# Stepwise changes to a minibinder against a DUF1488 family protein

The target is a DUF1488 family protein from Rhodospirillales, possibly a single domain of it.

Target sequence: MPHQKVTAVLLRFLGEAGIYFPDRDAIRFTALSGGDALDCFVTRSALEVIGCSQSDRPAALIARFQQNRALIELAATVKYQRSPAGSVIALEAGDLQDLSQDLTRRLTPSRPGKTFDMEG

Starting binder sequence: MRRRRSLDEIIDEEALRRLLEQMLRNQFRMVEELEARGMYSEELRRIMDELRSLMRALEEAGGEDAEEILRRIFERFEEVMRMLRRIMRRQ

Structure prediction before any mutation:
């Protein structure tokens, strides 16, 4: 194998409505990595990072998941790319906080010190 | 834990824009629900109007201008989320 390019494995998501799992207090959804199915979970605490209220009812958690699906799926993809072990991806509040930091860093210029933060 | 993959290695600019658009649509929906219940402020409305203007400016921008506009969008998005959390806590 003289040359091998590492290609990032993109997760595909089924797009079905999430299912509330009481034992994990989380919404379950499914990702596909090539031919392998991966169980994904996003906890209530993770959804609270995204939203503005504490939702105690499963229907409200499912709605918040559906409304923020692209963000949650990106978080699952990021976590998978950084830790590809196992058959389960469990998103916690820290994972969404880390993604928020990554988004901020992506949007920051590569050279620090040039900003509009002072009125001159 | 010495290195973390950056978002540059995972998503491109187009995907980032689509993500921000979805996040903003959800935030507009949340604000509209509060307005319908009489639970909003003039400050919140002004920030949401600024976000609409920034999204329009992003459509016309390229290169470094687009990056700065995206950063401002994300900063104002976070500010709105903090305001919404305060409003919802009084519930």
């Amino acid at each position: 194998m003289p040359h091998q390019k590492v290609t990032a494995v993109l997760l595909r998501f089924l797009g079905e409505a999430g299912i509330y799992f009481p034992d994990r207090d989380a919404i379950r959804f499914t990702a596909l990595s090539g031919g392998d199915a991966l169980d994904c979970f996003v906890t209530r605490s993770a959804l609270e990072v995204i939203g503005c209220s504490q939702s105690d009812r499963p229907a409200a958690l499912i709605a918040r998941f559906q409304q923020n699906r692209a963000l949650i799926e990106l978080a699952a993809t990021v976590k998978y790319q950084r830790s590809p072990a196992g058959s389960v991806i469990a998103l916690e509040a820290g994972d969404l906080q880390d993604l928020s930091q990554d988004l901020t860093r992506r949007l920051t210029p590569s050279r620090p010190g040039k900003t509009f933060d002072m009125e001159g | 834990m010495r290195r973390r993959r950056s978002l540059d290695e995972i998503i491109d600019e187009e995907a980032l824009r689509r993500l921000l658009e979805q996040m903003l649509r959800n935030q507009f929906r949340m604000v509209e629900e509060l307005e319908a219940r009489g639970m909003y402020s003039e400050e919140l409305r002004r920030i949401m109007d600024e976000l609409r203007s920034l999204m329009r400016a992003l459509e016309e921008a390229g290169g470094e201008d687009a990056e700065e506009i995206l950063r401002r969008i994300f900063e104002r998005f976070e500010e709105v989320m903090r305001m919404l959390r305060r409003i919802m806590r009084r519930q």

Every structure and outcome described here is a computational prediction, and none is a laboratory measurement.

## Step 1: Leu70Met, Arg72Glu and Phe74Gln

In the binder's third helix, Leu70 and Arg72 have no stable target contact, while Phe74 rests against the target's Leu103, Thr104 and Leu107. The variant is predicted to bind worse, and the starting design remains the parent. No reliable binding arrangement emerges. A polar glutamine probably suits this leucine-rich patch poorly, although the three changes cannot be separated.

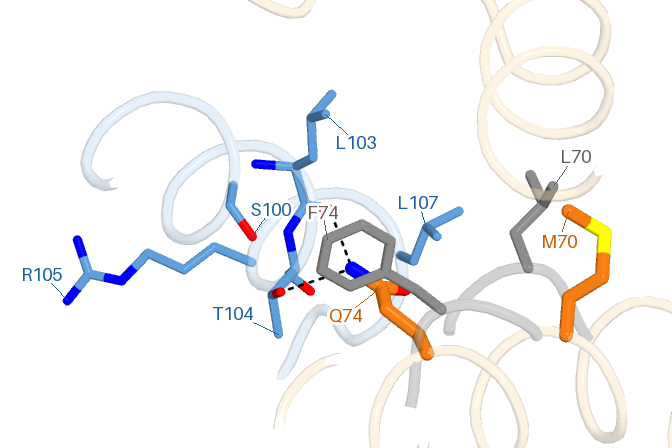
Phe74Gln and Leu70Met near the target's Leu103, Thr104 and Leu107, with old side chains gray, new ones orange and target residues blue. Each close-up shows one of several predicted models, with close polar atoms joined by dashes; the discussion ignores those that don't recur across predictions.

## Step 2: Arg2His and Arg85Lys

The binder's Arg2, in the N-terminal loop, makes no lasting contact, and Arg85, in the third helix, only grazes the target's Val49 and Cys52. This pair is predicted to improve binding and is carried forward. His2 stays free, but Lys85 hydrogen-bonds to the backbone of target Val49 and lies against Gly51, perhaps because its compact amine fits there more easily. The binder's Glu67 also gains a salt bridge to target Arg106.

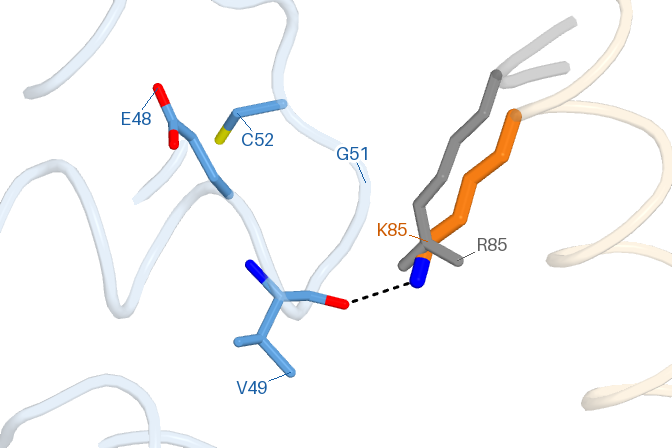
Arg85Lys beside the target's Val49, Gly51 and Cys52.

## Step 3: Glu9Arg

Glu9, in the binder's loop, lightly touches the target's Ala8. With arginine here, the design is expected to be a much weaker binder, so the parent stands. The model cannot place the variant with confidence, an effect that so faint a contact does not explain.

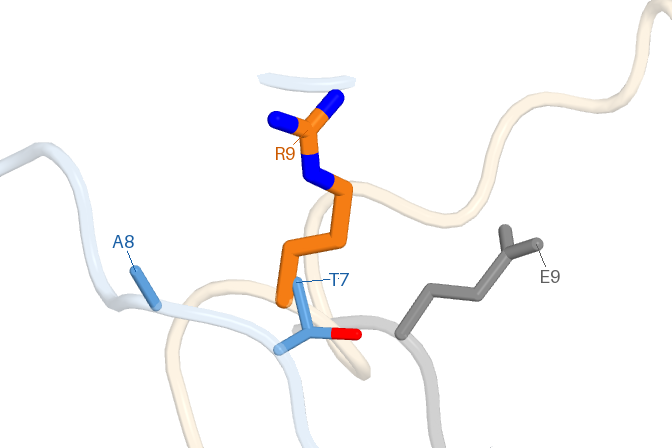
Glu9Arg, overlaid on the parent's pose, near the target's Thr7 and Ala8.

## Step 4: Glu9Asp and Ile10Leu

The binder's Glu9, by target Ala8, is shortened, and Ile10, which lies against target Val78 and Gln81, becomes its isomer. Predicted binding is far worse, and neither change is kept. The docking becomes uncertain even though charge and hydrophobicity are preserved, which suggests that side-chain shape matters at one or both positions.

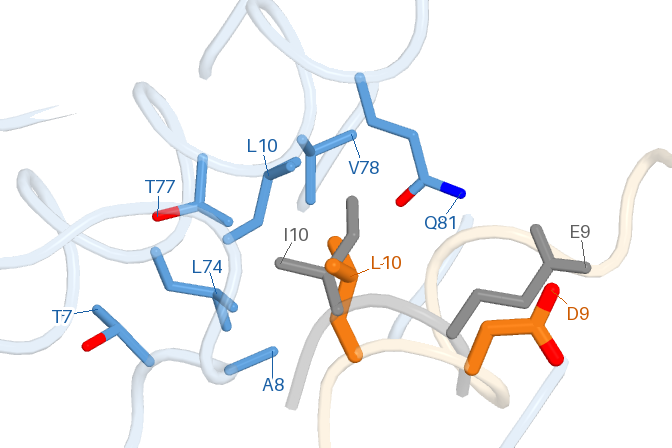
Ile10Leu and Glu9Asp among the target's Thr7, Ala8, Val78 and Gln81.

## Step 5: Ile10Asn and Gln22Leu

The binder's Ile10 covers target Val78 and Gln81, while Gln22, in the first helix, touches target Ala70 and hydrogen-bonds to its backbone. Together the changes are predicted to impair binding severely, and they are dropped. No dependable complex is found. Asparagine lacks isoleucine's nonpolar surface and leucine cannot form the side-chain hydrogen bond, so either could be responsible.

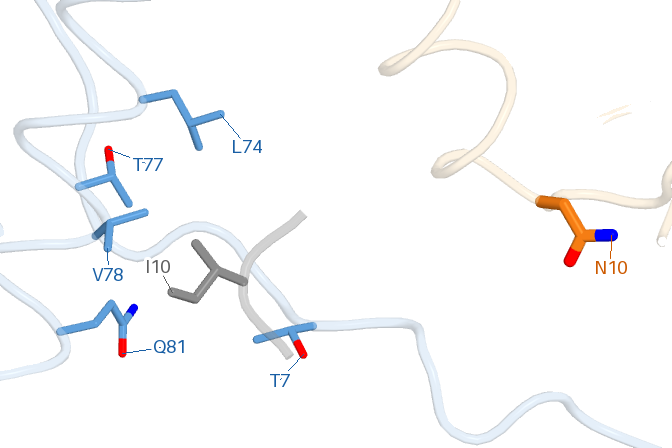
Ile10Asn, overlaid on the parent's pose, near the target's Val78 and Gln81.

## Step 6: Ile11Val and Leu19Ile

Ile11, in the binder's loop, meets the target's Leu74, and Leu19, in the first helix, meets its Ala70 and Leu71. The result is expected to be a weaker binder and is set aside. Val11 still reaches target Leu74, but Ile19 trades target Leu71 for Leu74. The binder shifts, and its Lys85 loses the hydrogen bond to target Val49. Leucine's shape may be what seats position 19 against target Leu71.

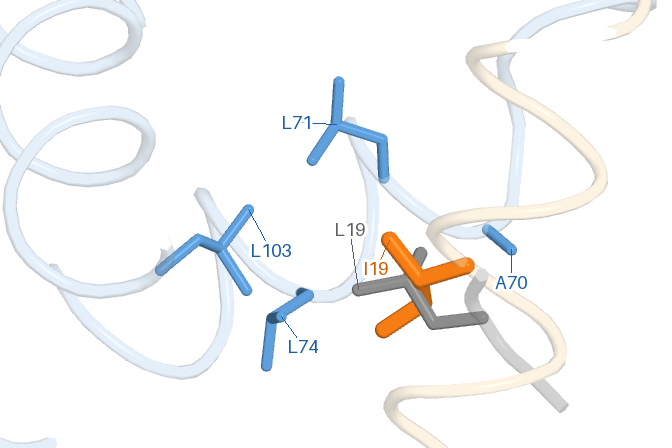
Leu19Ile facing the target's Ala70, Leu71, Leu74 and Leu103.

## Step 7: Asp12Asn

The binder's Asp12, just before the first helix, has no consistent partner on the target. The amide version is predicted to bind worse, leaving the parent unchanged. Asn12 has no partner either, so the contacts offer no explanation; the carboxylate may help organize the binder's own loop.

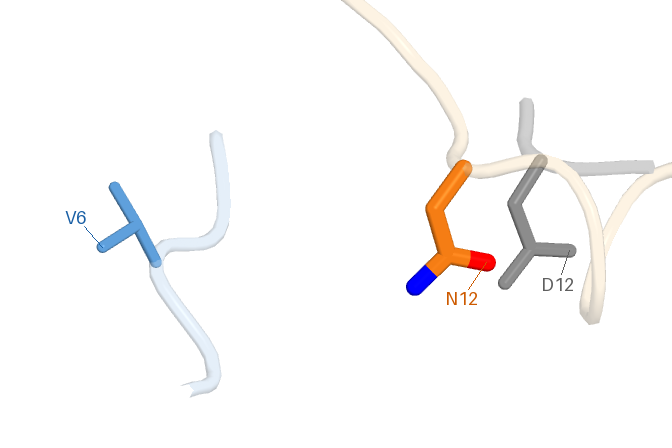
Asp12Asn near the target's Val6.

## Step 8: Asp8Leu and Phe74Leu

The binder's Asp8 forms a salt bridge with target Arg106, and Phe74 covers target Leu103, Thr104 and Leu107. Placing leucine at both is predicted to impair binding greatly, and the variant is discarded. It has no well-defined placement on the target. Losing the charge pair, the broad aromatic face or both is a plausible cause.

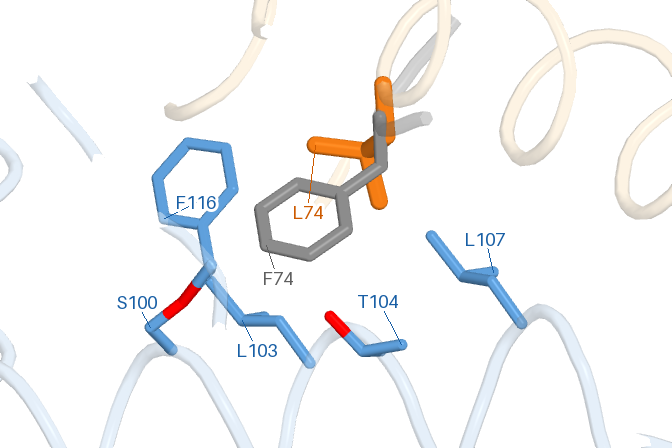
Phe74Leu beside the target's Leu103, Thr104 and Leu107.

## Step 9: Glu9Gln and Glu67Phe

Two binder glutamates are replaced: Glu9, which brushes target Ala8, and Glu67, which pairs with target Arg106 from the third helix. A weaker binder is expected, and the parent is retained. The predicted arrangement is unreliable. Phenylalanine cannot form the salt bridge, but position 9 has already proved sensitive on its own.

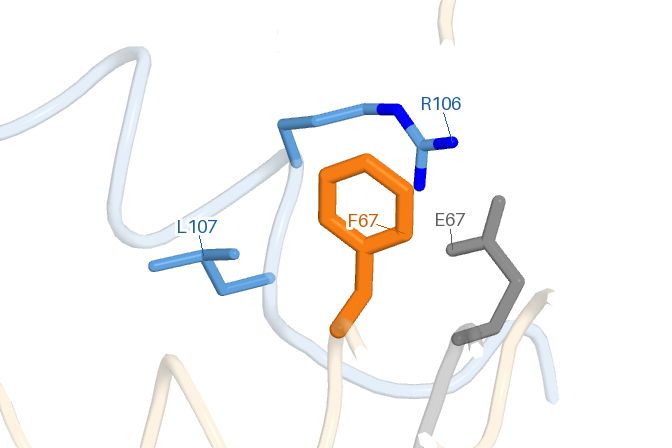
Glu67Phe next to the target's Arg106 and Leu107.

## Step 10: Ile11Val and Glu13Ala

The binder's Ile11 rests on target Leu74, and Glu13, early in the first helix, only skims target Arg106. This variant is predicted to bind worse and goes no further. Val11 keeps its contact and Ala13 has none. Elsewhere, the binder's Asn26 loses a hydrogen bond to target Asn68, and its Arg71 leaves target Pro109. The smaller side chains may steady the interface less well.

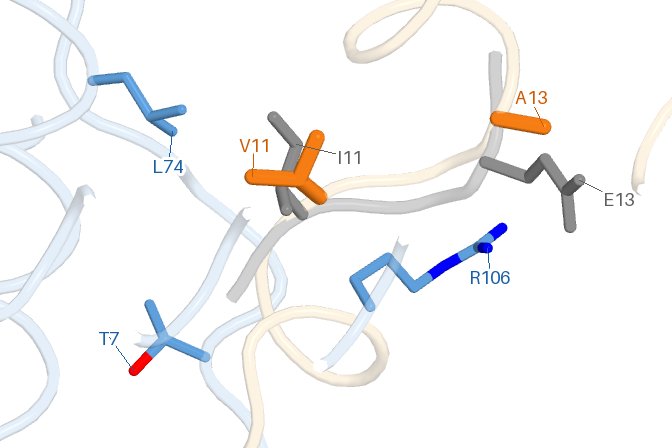
Ile11Val and Glu13Ala near the target's Leu74 and Arg106.

## Step 11: Met1Ser and Met88Val

In the parent, neither the binder's first residue nor Met88, late in the third helix, holds a contact with the target. The new design is expected to be a stronger binder and becomes the parent. Ser1 is unengaged, while Val88 settles against target Cys52 and Ser53, although the binder's Gln22 no longer packs against target Ala70. A short, less flexible side chain may suit that target loop, but valine's contribution is not isolated.

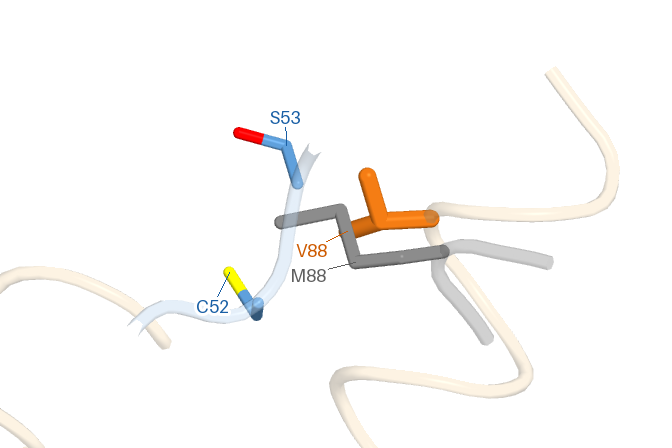
Met88Val beside the target's Cys52 and Ser53.

## Step 12: Leu70Met

The binder's Leu70 now makes glancing contact with target Leu107. Made alone, the change is predicted to improve binding, and it is kept. Met70 touches that leucine just as lightly, and the new hydrogen bond, from binder Arg5 to target Gln81, is elsewhere, so local contacts do not explain the gain. The result suggests that the loss in step 1 came from the other changes.

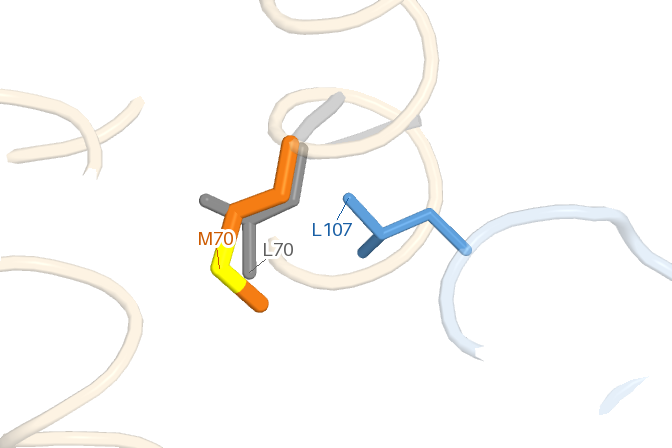
Leu70Met near the target's Leu107.

## Step 13: Asp12Leu

The binder's Asp12, still without a regular target contact, becomes hydrophobic. This design is predicted to bind far worse and is not pursued. The model finds no convincing complex. As with asparagine, the result fits a role for the carboxylate in shaping the loop.

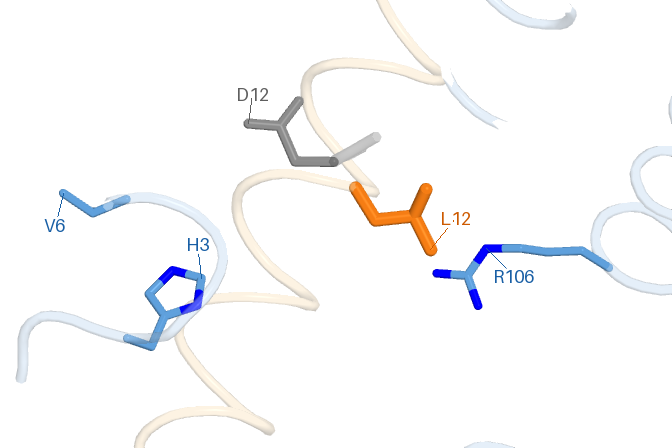
Asp12Leu near the target's His3, Val6 and Arg106.

## Step 14: Leu7Ala

Leu7, in the binder's loop, nestles among the target's Leu74, Asp102 and Leu103. Trimming it is predicted to impair binding sharply, so leucine stays. Ala7 reaches only target Asp102, and the binder moves. Its Ile11 and Gln22 gain hydrogen bonds, but Asp8, Asn26 and Phe74 lose their links to target Arg106, Asn68 and Leu103, respectively. Leu7 appears to be a hydrophobic anchor that positions the rest.

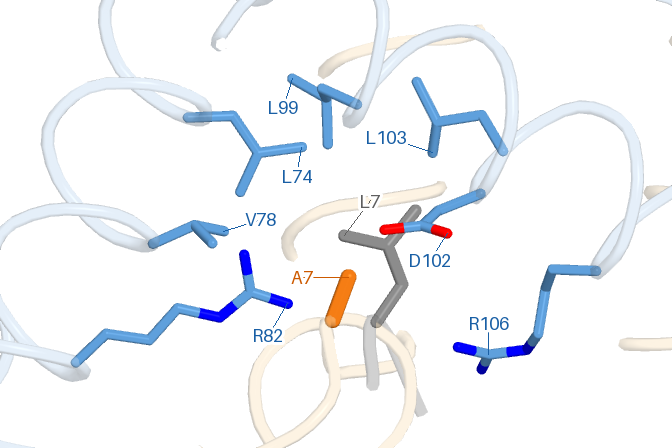
Leu7Ala among the target's Leu74, Asp102, Leu103 and Arg106.

## Step 15: Ser1Thr and Glu14Phe

Neither the binder's Ser1 nor Glu14, in the first helix, engages the target. Predicted binding is essentially unchanged, and the parent is kept. Thr1 and Phe14 also remain free, so an aromatic ring here seems to find nothing to pack against.

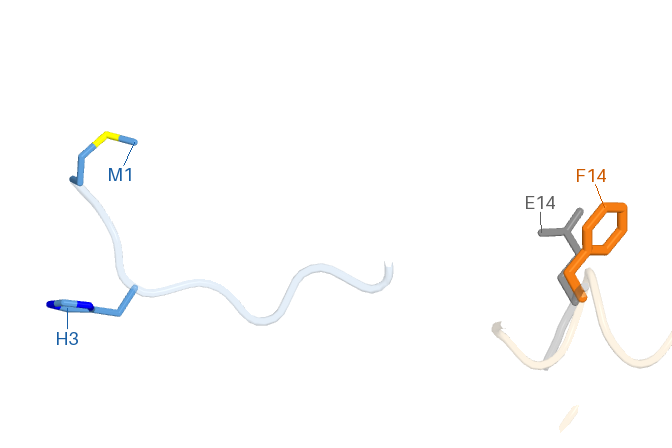
Glu14Phe with the target's Met1 and His3.

## Step 16: Asp12Ser, Asn26Phe and Arg71Asn

The binder's Asp12 has no steady partner, Asn26 touches target Gln67 and hydrogen-bonds to Asn68, and Arg71 lies along target Leu107. The triple variant is expected to be a far weaker binder and is rejected. Its position on the target is unresolved. The loop carboxylate, a hydrogen-bonding amide and a long packing side chain disappear together, and any of them could matter.

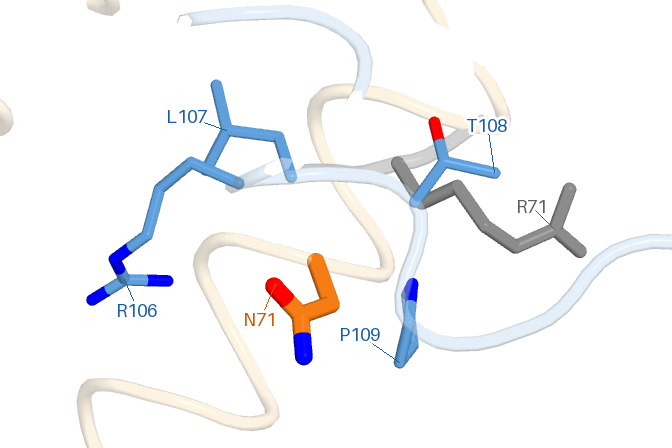
Arg71Asn near the target's Leu107 and Pro109.

## Step 17: Arg3Pro, Arg5Thr and Glu78Gln

In the binder's loop, Arg3 is unengaged and Arg5 packs against and hydrogen-bonds to target Gln81; in the third helix, Glu78 hydrogen-bonds to target Ser100. This design is predicted to bind better and replaces the parent. Pro3 makes no lasting contact, and Gln78 preserves the bond to target Ser100. Thr5 stays against target Gln81 and forms a backbone hydrogen bond to Arg82, while binder Ile10 adds contact with target Thr77. A stiffer, less positive loop may sit better beside target Arg82, though no single change can be credited.

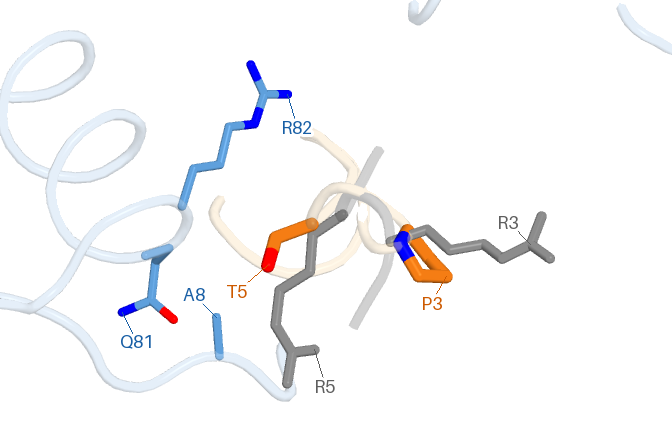
Arg5Thr and Arg3Pro near the target's Ala8, Gln81 and Arg82.

## Step 18: Leu19Met

The binder's Leu19 sits against target Ala70, Leu71 and Leu103. Methionine is predicted to impair binding substantially and is not adopted. Like isoleucine earlier, it exchanges target Leu71 for Leu74. The binder's Lys85 and Val88 gain contacts with target Glu48 and Gln54, but its Asn26 loses target Asn68 and its Phe74 loses target Thr104. This site seems to select for leucine's shape as well as its hydrophobicity.

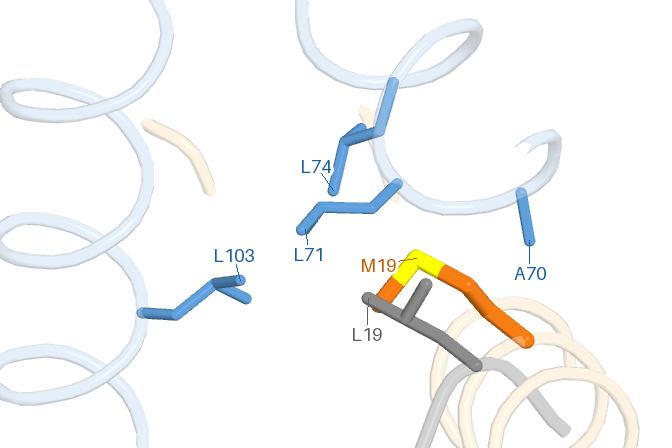
Leu19Met facing the target's Ala70, Leu71, Leu74 and Leu103.

## The resulting design

The best design comes from step 17 and carries Met1Ser, Arg2His, Arg3Pro, Arg5Thr, Leu70Met, Glu78Gln, Arg85Lys and Met88Val. It is predicted to bind far better than the starting design, with a confidently modelled interface.

Final binder sequence: SHPRTSLDEIIDEEALRRLLEQMLRNQFRMVEELEARGMYSEELRRIMDELRSLMRALEEAGGEDAEEIMRRIFERFQEVMRMLKRIVRRQ

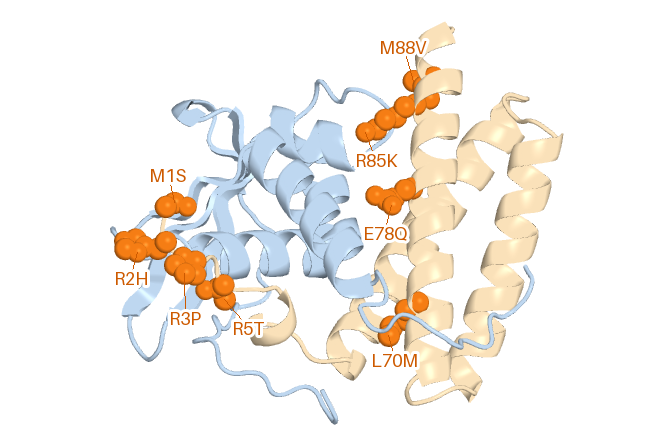
The final complex, with the target pale blue, the binder pale orange and side chains that differ from the start shown as orange spheres.

## What this target wants from a binder

The predictions favor closely fitted nonpolar side chains over the target's Leu71, Leu74, Val78, Leu103 and Leu107. The clearest cases are the binder's Leu7 and Leu19, each tested alone. Its Ile10, Ile11 and Phe74 also cover this surface, although they were changed only in combination.

Around that core, the favored design sets acidic Asp8 and Glu67 against target Arg106, and the amides Gln22, Asn26 and Gln78 against the target's Ala70 backbone, Asn68 and Ser100, respectively. The binder's Lys85 and compact Val88 engage the target from Val49 to Ser53, and its loop backbone bonds to target Thr7, Ala8 and Arg82. Glu9, Asp12 and Met70 are also preferred in the binder, for reasons their side-chain contacts leave unclear.

The predictions argue against shrinking or reshaping the hydrophobic anchors, and against replacing polar partners with nonpolar groups, even though the latter was tried only alongside other changes. They also caution against treating a loop residue as expendable merely because it scarcely meets the target.